# Fitting a nanobody to an AraC effector-binding domain

One proline stood out at this site, on a helix where side chains from every binding loop of a nanobody converged. It belonged to our target, an AraC effector-binding domain-containing protein from Paenibacillus. All the structures here were predicted, and every verdict on binding was computed from their interfaces rather than measured.

The target: MSSQLIQKSFGIVGLRRSCTFKEYPVAVPAARAAFEAYKNELSGECNTELIVYAMSEEAVHPDRQERFAVGVMMMKPDRLPNGLEYIEIRDQWFAAVVYRGPIAGIGKGYSNIHEYIRARKGREDKTSFVVELYDRRFHPDAEESEMEIYVPVVMEL

The starting nanobody: QVQLVESGGGSVQAGGSLRLSCAASGNISRVNFMGWFRQGPGKEREGVASIALSDGIPYYTDSVKGRFTISQDNAKNTIYLQMNSLKPEDTAMYFCAGYYQVSVFFPAGISTIYWGRGTQVTVSS

Predicted complex (target, then binder):
């Protein structure tokens, strides 16, 4: 598994949520459950699920305010159900990896990306989002499972 | 292939207590967290409390901190929610859930969320 530099533009239709860092184990599953109820109201095919986490300038601690969204990758729809938001990522550079393996090992994917960024003396874009991308390749307990991780970076040209 | 069965719901006056139980069976190795979630009338489902099954560390939403206690009995694959000082705002259908979450510090990873059928808690004034 090796990280690479990519530039991406895409849209997300989802639920935005906030919590403190220590509440993540409760808040993320709740957001996923709430979003499932909205999926039936979306008119496009929604085969790619995303979790996105807003970057923060503040160092991690239990009471740090976290902002995240759970949703699907899709083009901006003509109408959104009340409660959903459209988030657009435009021309964003990422350090990205396809993590292969059970979801319990996802930390290896994050470690590979952070090592890649460090080795290139790169800088995270604190104004953007970390993106986790899940599609039909994802099988949470399987060794052949794949998902993608995007960590936003600042490109200095 | 994870089955979750809740019990212990009911009606109680404000200030009262209830204790919920949730027994897990089936492929329980597919979950490393279990927790309680609730949905009040006309509201979205929200988190209440969860517990990391490996070490018993509990996590709470702010609205129940200090009033509710989550615990586990690993020998029985069962979690409990002790609810004290109940308020009318706690009225909801309470659902047990099992899921896999990689880390409390990396809220990464989507797994299947296994849901129980729910148990009603009603708190009257």
């Amino acid at each position: 598994m090796s990280s690479q530099l990519i530039q991406k533009s895409f849209g997300i239709v989802g639920l935005r949520r906030s919590c403190t860092f220590k509440e993540y184990p409760v808040a993320v599953p709740a957001a996923r459950a709430a979003f499932e109820a909205y999926k039936n109201e979306l008119s496009g095919e929604c085969n790619t699920e995303l979790i996105v986490y807003a970057m923060s300038e503040e160092a991690v601690h239990p009471d740090r305010q976290e902002r995240f969204a759970v949703g699907v990758m899709m083009m901006k729809p003509d109408r959104l159900p009340n409660g959903l938001e459209y988030i657009e990522i435009r021309d964003q550079w990422f350090a990205a990896v396809v993590y292969r393996g059970p979801i319990a090992g996802i930390g290896k994917g994050y470690s590979n990306i952070h090592e890649y960024i460090r080795a290139r003396k790169g800088r995270e874009d604190k104004t953007s989002f970390v993106v986790e991308l899940y599609d039909r390749r994802f099988h949470p307990d399987a060794e052949e499972s794949e998902m993608e991780i995007y960590v936003p970076v600042v490109m200095e040209l | 292939q994870v089955q979750l069965v809740e019990s212990g719901g009911g009606s109680v006056q404000a200030g009262g207590s209830l204790r919920l139980s949730c027994a897990a069976s089936g492929n329980i190795s597919r979950v490393n967290f279990m927790g309680w979630f609730r949905q009040g009338p006309g509201k979205e489902r929200e988190g209440v409390a969860s517990i990391a099954l490996s070490d018993g560390i509990p996590y709470y939403t702010d609205s129940v901190k200090g009033r509710f206690t989550i615990s586990q009995d690993n020998a029985k694959n069962t979690i409990y929610l002790q609810m004290n000082s109940l308020k009318p705002e706690d009225t909801a259908m309470y659902f047990c859930a099992g899921y896999y979450q990689v880390s409390v510090f990396f809220p990464a990873g989507i797994s299947t969320i296994y849901w129980g059928r729910g148990t009603q808690v009603t708190v009257s004034s």

We count residues straight along each chain, without an antibody numbering scheme, which makes that proline Pro25. Around it, the target offered a largely nonpolar stretch from Tyr24 to Ala34, interrupted by Arg32 and edged by Lys22 and Glu23. The nanobody's long third binding loop, CDR3, reached further, to target Tyr53, Ile106 and Tyr110. At the margins, binder Arg30 and Glu44 formed salt bridges with target Asp141 and Arg17, respectively.

In each round, an edit was made to the best design so far, the incumbent, and judged against it.

## Round 1: V102D

We began in CDR3, where Val102 rested against target Ile106, and the edit made it aspartate. Predicted affinity fell. The variant had no reliable pose to inspect, but a charge beside a hydrophobic side chain would plausibly be costly. Valine stayed.

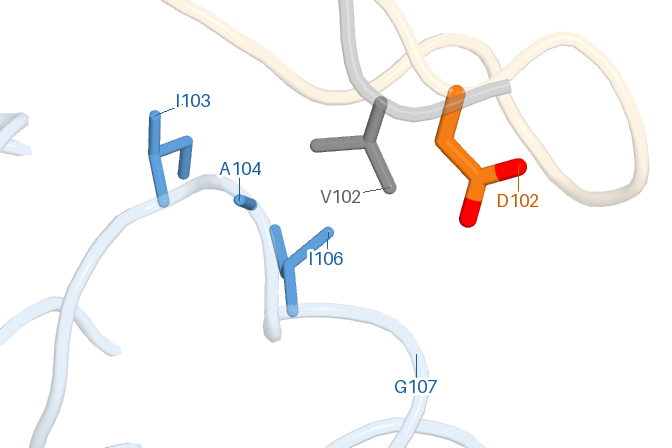
V102D near target Ile103, Ala104, Ile106 and Gly107, with the old side chain in gray, the new one in orange and the target's residues in blue. The close-ups each come from a single predicted structure, whose polar contacts are dashed; the text counts only contacts that most of the models share.

## Round 2: Y100W

Binder Tyr100, which lay against target Ala104, became tryptophan. This was a poorer predicted binder and was dropped. Its placement on the target was uncertain, so we can only suspect that the larger ring system fitted badly in this part of CDR3.

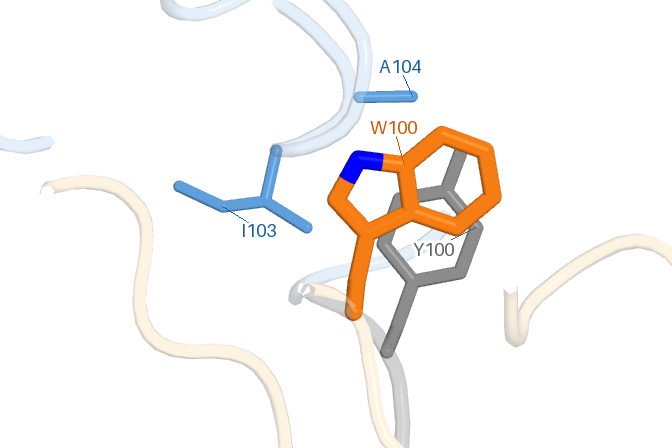
Y100W beside target Ile103 and Ala104.

## Round 3: Y99R

Next door, binder Tyr99 hydrogen-bonded to the backbone of target Pro25 and leaned on Pro29. With arginine in its place, predicted binding was weaker, and the incumbent stood. No trustworthy pose emerged. Arginine can donate hydrogen bonds, but its flexible, charged side chain was probably a poor substitute for a ring against proline.

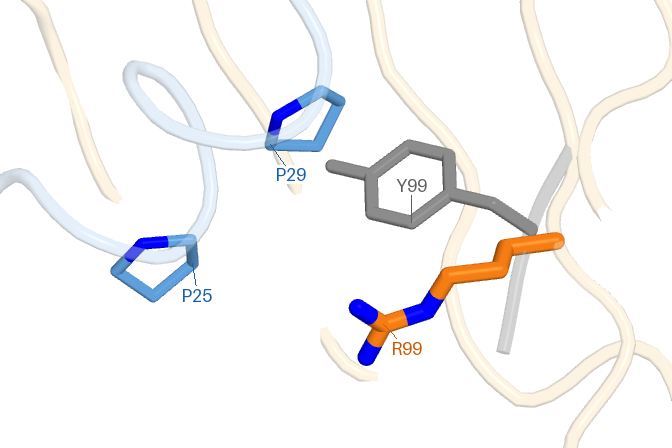
Y99R laid onto the earlier design's pose, with target Pro25 and Pro29.

## Round 4: Y59D

In CDR2, aspartate replaced Tyr59, another ring touching target Pro25. The edit lowered predicted affinity and was discarded. The complex could not be modelled with confidence; one possibility is that it gave up nonpolar contact while bringing a negative charge near target Glu23.

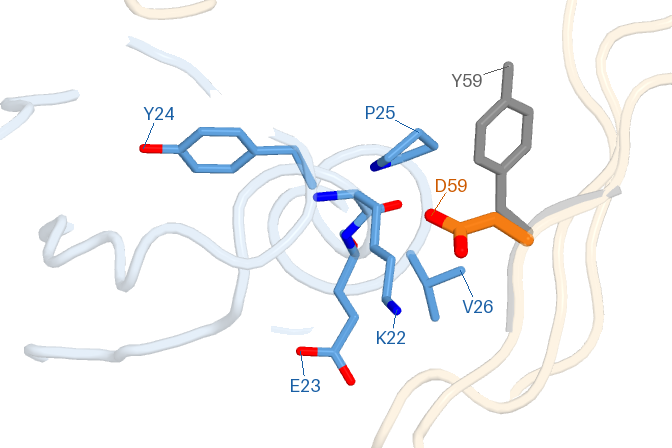
Y59D superimposed on the earlier design's pose, alongside target Lys22 through Val26.

## Round 5: F33Y

Phe33 approached target Pro25 from CDR1, and changing it to tyrosine added just a hydroxyl. Predicted binding weakened, so phenylalanine remained. Without a dependable pose the cause was unclear, though the hydroxyl may have been buried with no hydrogen-bond partner.

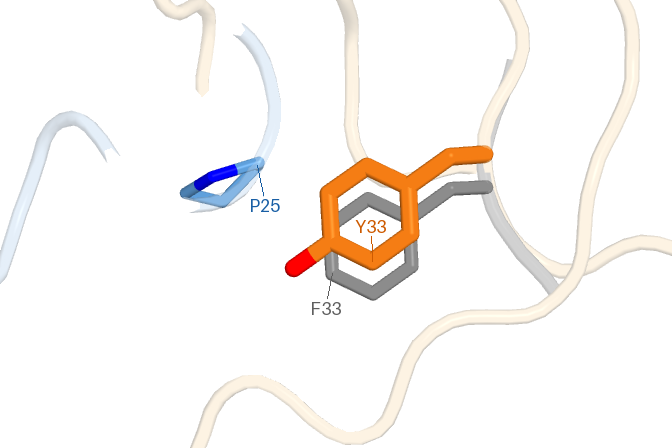
F33Y next to target Pro25.

## Round 6: A108L

Back in CDR3, Ala108 nestled against target Ile106 and Tyr110. Enlarging it to leucine made a poorer predicted binder, which was set aside. The variant found no convincing position on the target. Leucine suits hydrophobic neighbors chemically, so lack of room was the likelier problem.

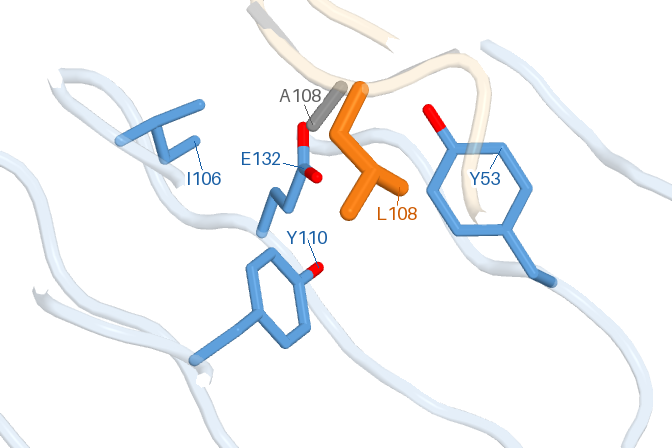
A108L among target Tyr53, Ile106, Tyr110 and Glu132.

## Round 7: S111W

Ser111 of CDR3, joined to target Arg32 by a backbone hydrogen bond, was exchanged for tryptophan. Predicted affinity dropped, leaving the starting design as the incumbent. Again the pose was unresolved. So much added bulk might have pushed the loop away from its hydrogen-bond partner.

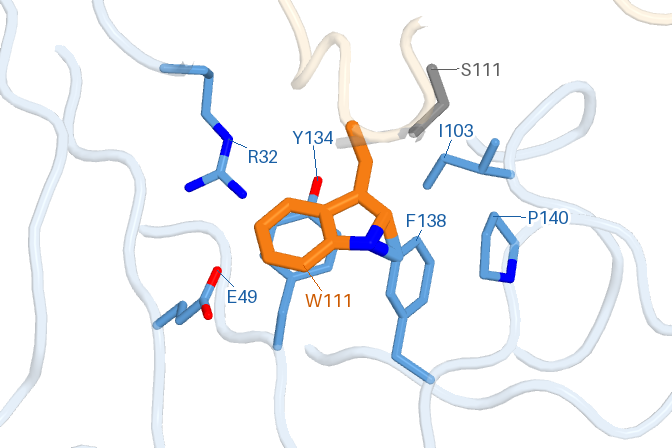
S111W with target residues including Arg32, Tyr134, Phe138 and Pro140.

## Round 8: Q101F

Gln101 in CDR3 only grazed target Tyr24, Pro25 and Pro29, and the edit turned it into phenylalanine. Predicted binding was far stronger, and this design became the incumbent.

The new ring packed against target Tyr24, Pro25 and Val28, although binder Ala108 lost its contact with target Tyr110. The likely lesson is that a polar side chain had been sitting beside an underused hydrophobic patch, which phenylalanine could cover and shield from water.

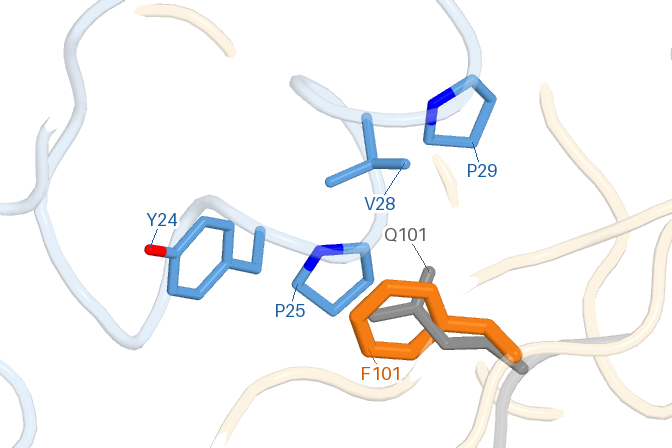
Q101F with target Tyr24, Pro25, Val28 and Pro29.

## Round 9: F101L

That same binder Phe101, seated on target Tyr24, Pro25 and Val28, was then changed to leucine. Predicted affinity fell, and phenylalanine was kept.

Of those partners, leucine held only Pro25. Binder Val102, Val104 and Phe105 picked up contacts with target Ala104, Pro25 and Phe21, respectively, without making up the difference. Apparently the patch needed the breadth of a ring as well as hydrophobicity.

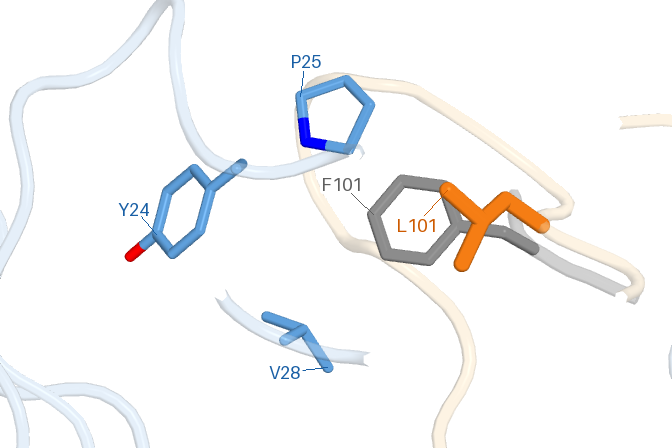
F101L beside target Tyr24, Pro25 and Val28.

## Round 10: F105G

Another CDR3 ring, Phe105, lightly brushed target Phe21 and Val60. Replacing it with glycine gave a better predicted binder, and the edit was carried forward.

Glycine was just as marginal a contact, but binder Val104 now met target Tyr110, while binder Ile113 left target Arg32. Removing a mostly idle ring, or freeing the backbone, may have let the loop settle more favorably.

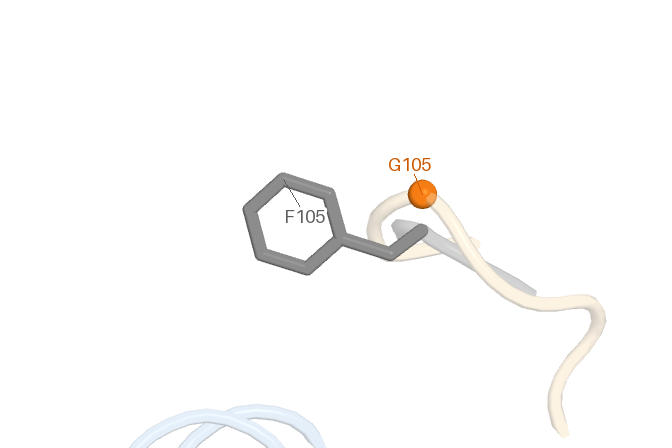
F105G, with no target residue near enough to be drawn.

## Round 11: Y59D

Aspartate was tried at binder position 59 again, now with the edited CDR3, where Tyr59 still lay on target Pro25. Predicted binding was much weaker, and the incumbent held.

Asp59 scarcely reached target Lys22 and Glu23. Among other shifts, binder Ala108 and Ser111 lost their packing against target Ile106 and Pro140, while binder Tyr99 and Ile113 gained packing against target Pro25 and Arg32. Trading nonpolar contact for an acid near Glu23 probably explained the loss.

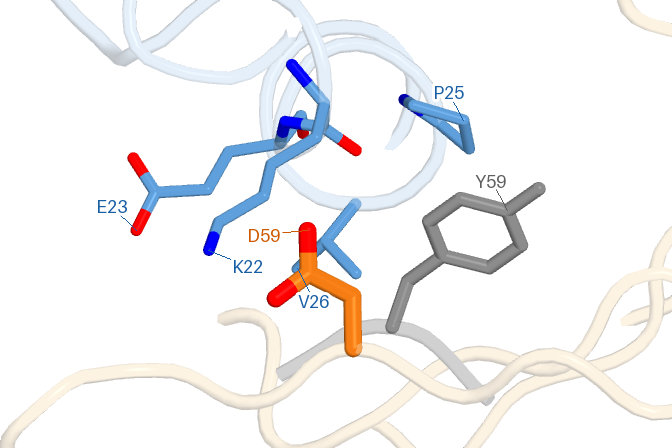
Y59D near target Lys22, Glu23, Pro25 and Val26.

## Round 12: I110T

In the incumbent's CDR3, Ile110 touched target Pro29 and Arg32 and made a backbone hydrogen bond to the latter. When threonine took its place, predicted affinity went down, so isoleucine stayed.

Threonine hydrogen-bonded to target Arg32 and contacted it along with Ile51 and Tyr134, but binder Phe106 came away from target Tyr110 and His114. The polar contact seemingly could not repay the disturbed hydrophobic packing.

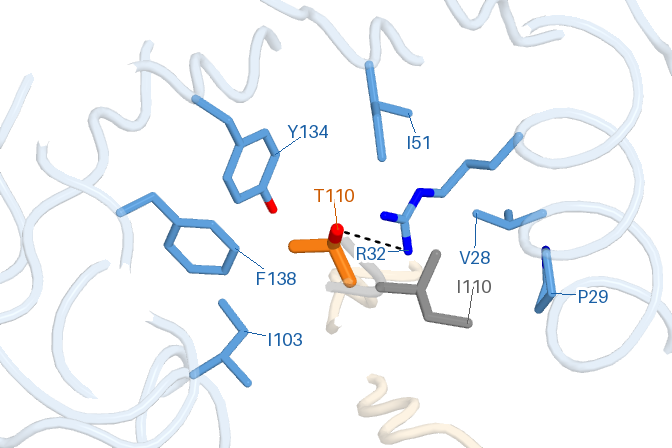
I110T amid target residues including Pro29, Arg32, Ile51 and Tyr134.

## Round 13: A108G

By now, binder Ala108 made a backbone hydrogen bond to target Tyr53 and rested on Ile106. The edit trimmed it to glycine. Predicted affinity rose, giving us a new incumbent.

Glycine only skimmed target Tyr53, Tyr110 and Glu132, so the contacts did not explain the gain. Taken with the leucine result, it suggested a tight spot that favored minimal bulk or a more adaptable backbone.

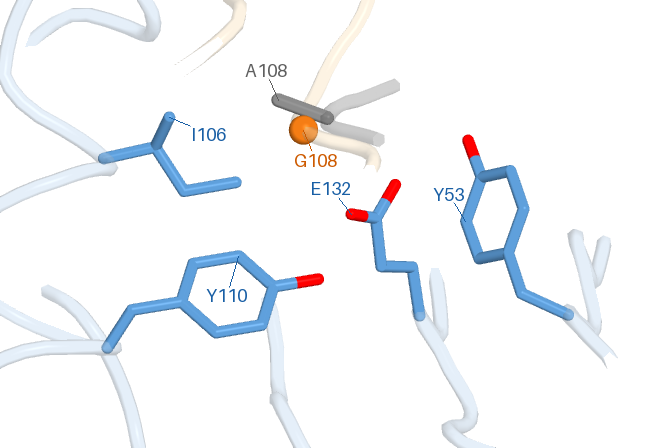
A108G with target Tyr53, Ile106, Tyr110 and Glu132.

## Round 14: Y59V

Binder Tyr59, at this point against target Lys22 and Pro25, became valine. The result was a better predicted binder and took over as the incumbent.

Valine packed against target Glu23 and Val26, and binder Ser50 also gained contact with Val26. A compact hydrophobic residue may have let CDR2 sit more snugly on the helix, without the charge that aspartate had brought.

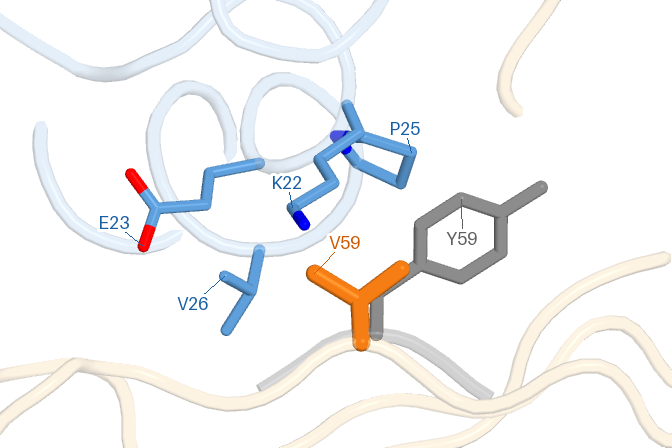
Y59V alongside target Lys22, Glu23, Pro25 and Val26.

## Round 15: S111A

Binder Ser111 had its backbone hydrogen bond to target Arg32 and also touched Pro140. Alanine removed only its hydroxyl. Predicted binding was weaker, and serine was retained.

Both interactions survived, leaving no visible cause. Since tryptophan had also fared worse, perhaps serine's combination of small size and polarity helped to shape the loop.

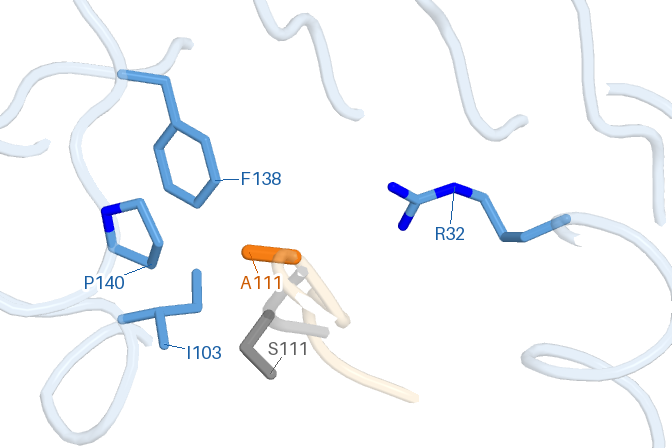
S111A near target Arg32, Ile103, Phe138 and Pro140.

## Round 16: Y114F

At the end of CDR3, Tyr114 made only glancing contact with target Asp141. Swapping it for phenylalanine left predicted affinity about the same, and the edit was not adopted. Phenylalanine had no consistent target partner, and binder Phe106 lost contact with target Tyr53. The hydroxyl at position 114 presumably contributed little.

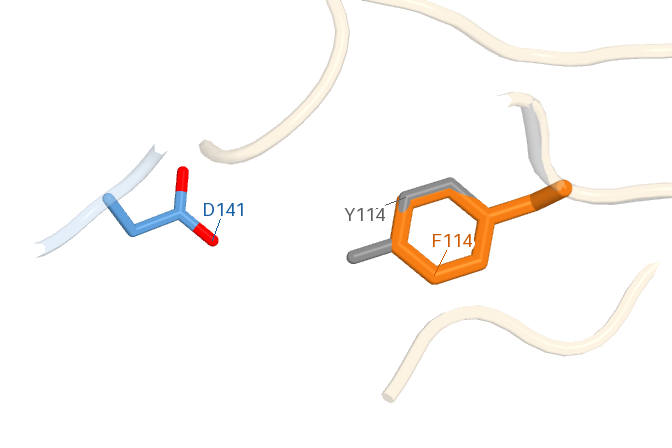
Y114F and target Asp141.

## Round 17: S50Y

Ser50 in CDR2, which sat against target Val26, was replaced by tyrosine. Predicted affinity fell sharply, and the edit was rejected.

The tyrosine itself looked well connected, hydrogen-bonding to the backbone of target Lys22 and covering Pro25 and Val26. Binder Val102 and Phe106 also gained contacts with target Ala104 and Met55. But binder Val59 lost both Glu23 and Val26, and binder Tyr100 parted from target Ile103. The large ring probably made its contacts by displacing a well-placed neighbor.

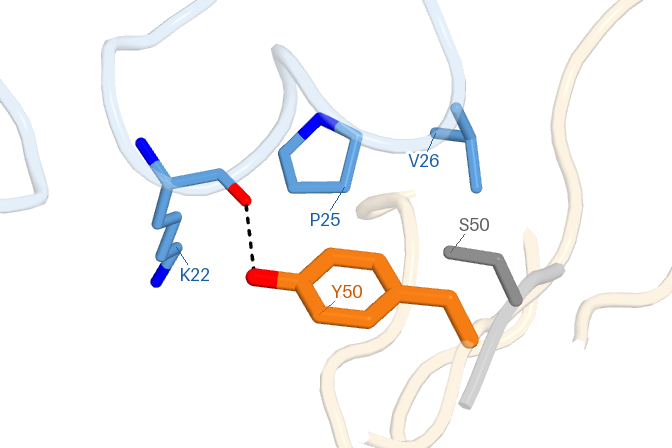
S50Y beside target Lys22, Pro25 and Val26.

## Round 18: G108R

Binder Gly108, in faint contact with target Ile106, Tyr110 and Glu132, became arginine. This variant was a poorer predicted binder, so glycine remained.

Arginine formed no salt bridge with target Glu132 and hardly engaged its other neighbors, while binder Val104 slipped off target Tyr110. As with leucine, extra bulk here seemed to disturb the loop.

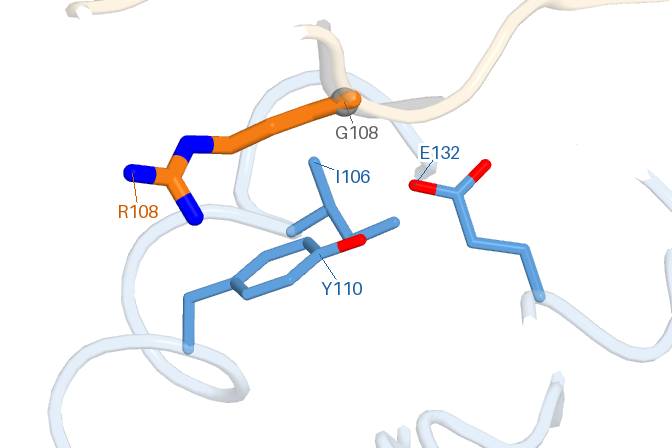
G108R with target Ile106, Tyr110 and Glu132.

## What this target wants from a binder

The best design overall carried Y59V/Q101F/F105G/A108G. Its predicted binding was far stronger than the starting nanobody's, and its interface was modelled with confidence.

Its sequence: QVQLVESGGGSVQAGGSLRLSCAASGNISRVNFMGWFRQGPGKEREGVASIALSDGIPVYTDSVKGRFTISQDNAKNTIYLQMNSLKPEDTAMYFCAGYYFVSVGFPGGISTIYWGRGTQVTVSS

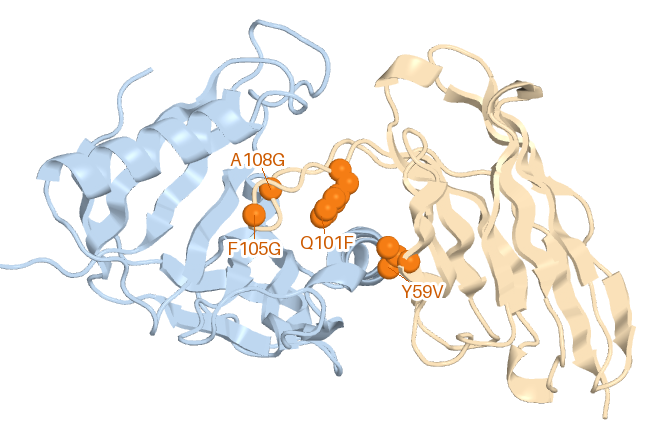
The whole final complex, with the target in pale blue, the binder in pale orange and the side chains that differ from the start as orange spheres.

Above all, the predictions favored nonpolar coverage of the helix bearing target Pro25. That meant an aromatic ring at binder position 101, against target Tyr24, Pro25 and Val28, supported by binder Phe33 and Tyr99. Beside target Val26, they favored compact residues, the binder's Val59 and Ser50.

Along CDR3, they preferred Tyr100 and Val102 against target Ile103, Ala104 and Ile106, and hydrophobic Ile110 with small, polar Ser111 around target Arg32. Glycine was favored at binder positions 105 and 108, while binder Val104, Phe106 and Pro107 supplied packing against the target's tyrosines. The framework's Phe37 and Trp115 and salt bridges from binder Arg30, Glu44 and Lys65 also featured in the final model, though no edit tested them.

The predictions argued against charge at binder positions 59, 99 and 102, against added bulk at 50, 100, 108 and 111, and against a hydroxyl at 33 or 110. A larger side chain paid off only at position 101, where an underused hydrophobic patch lay within its reach.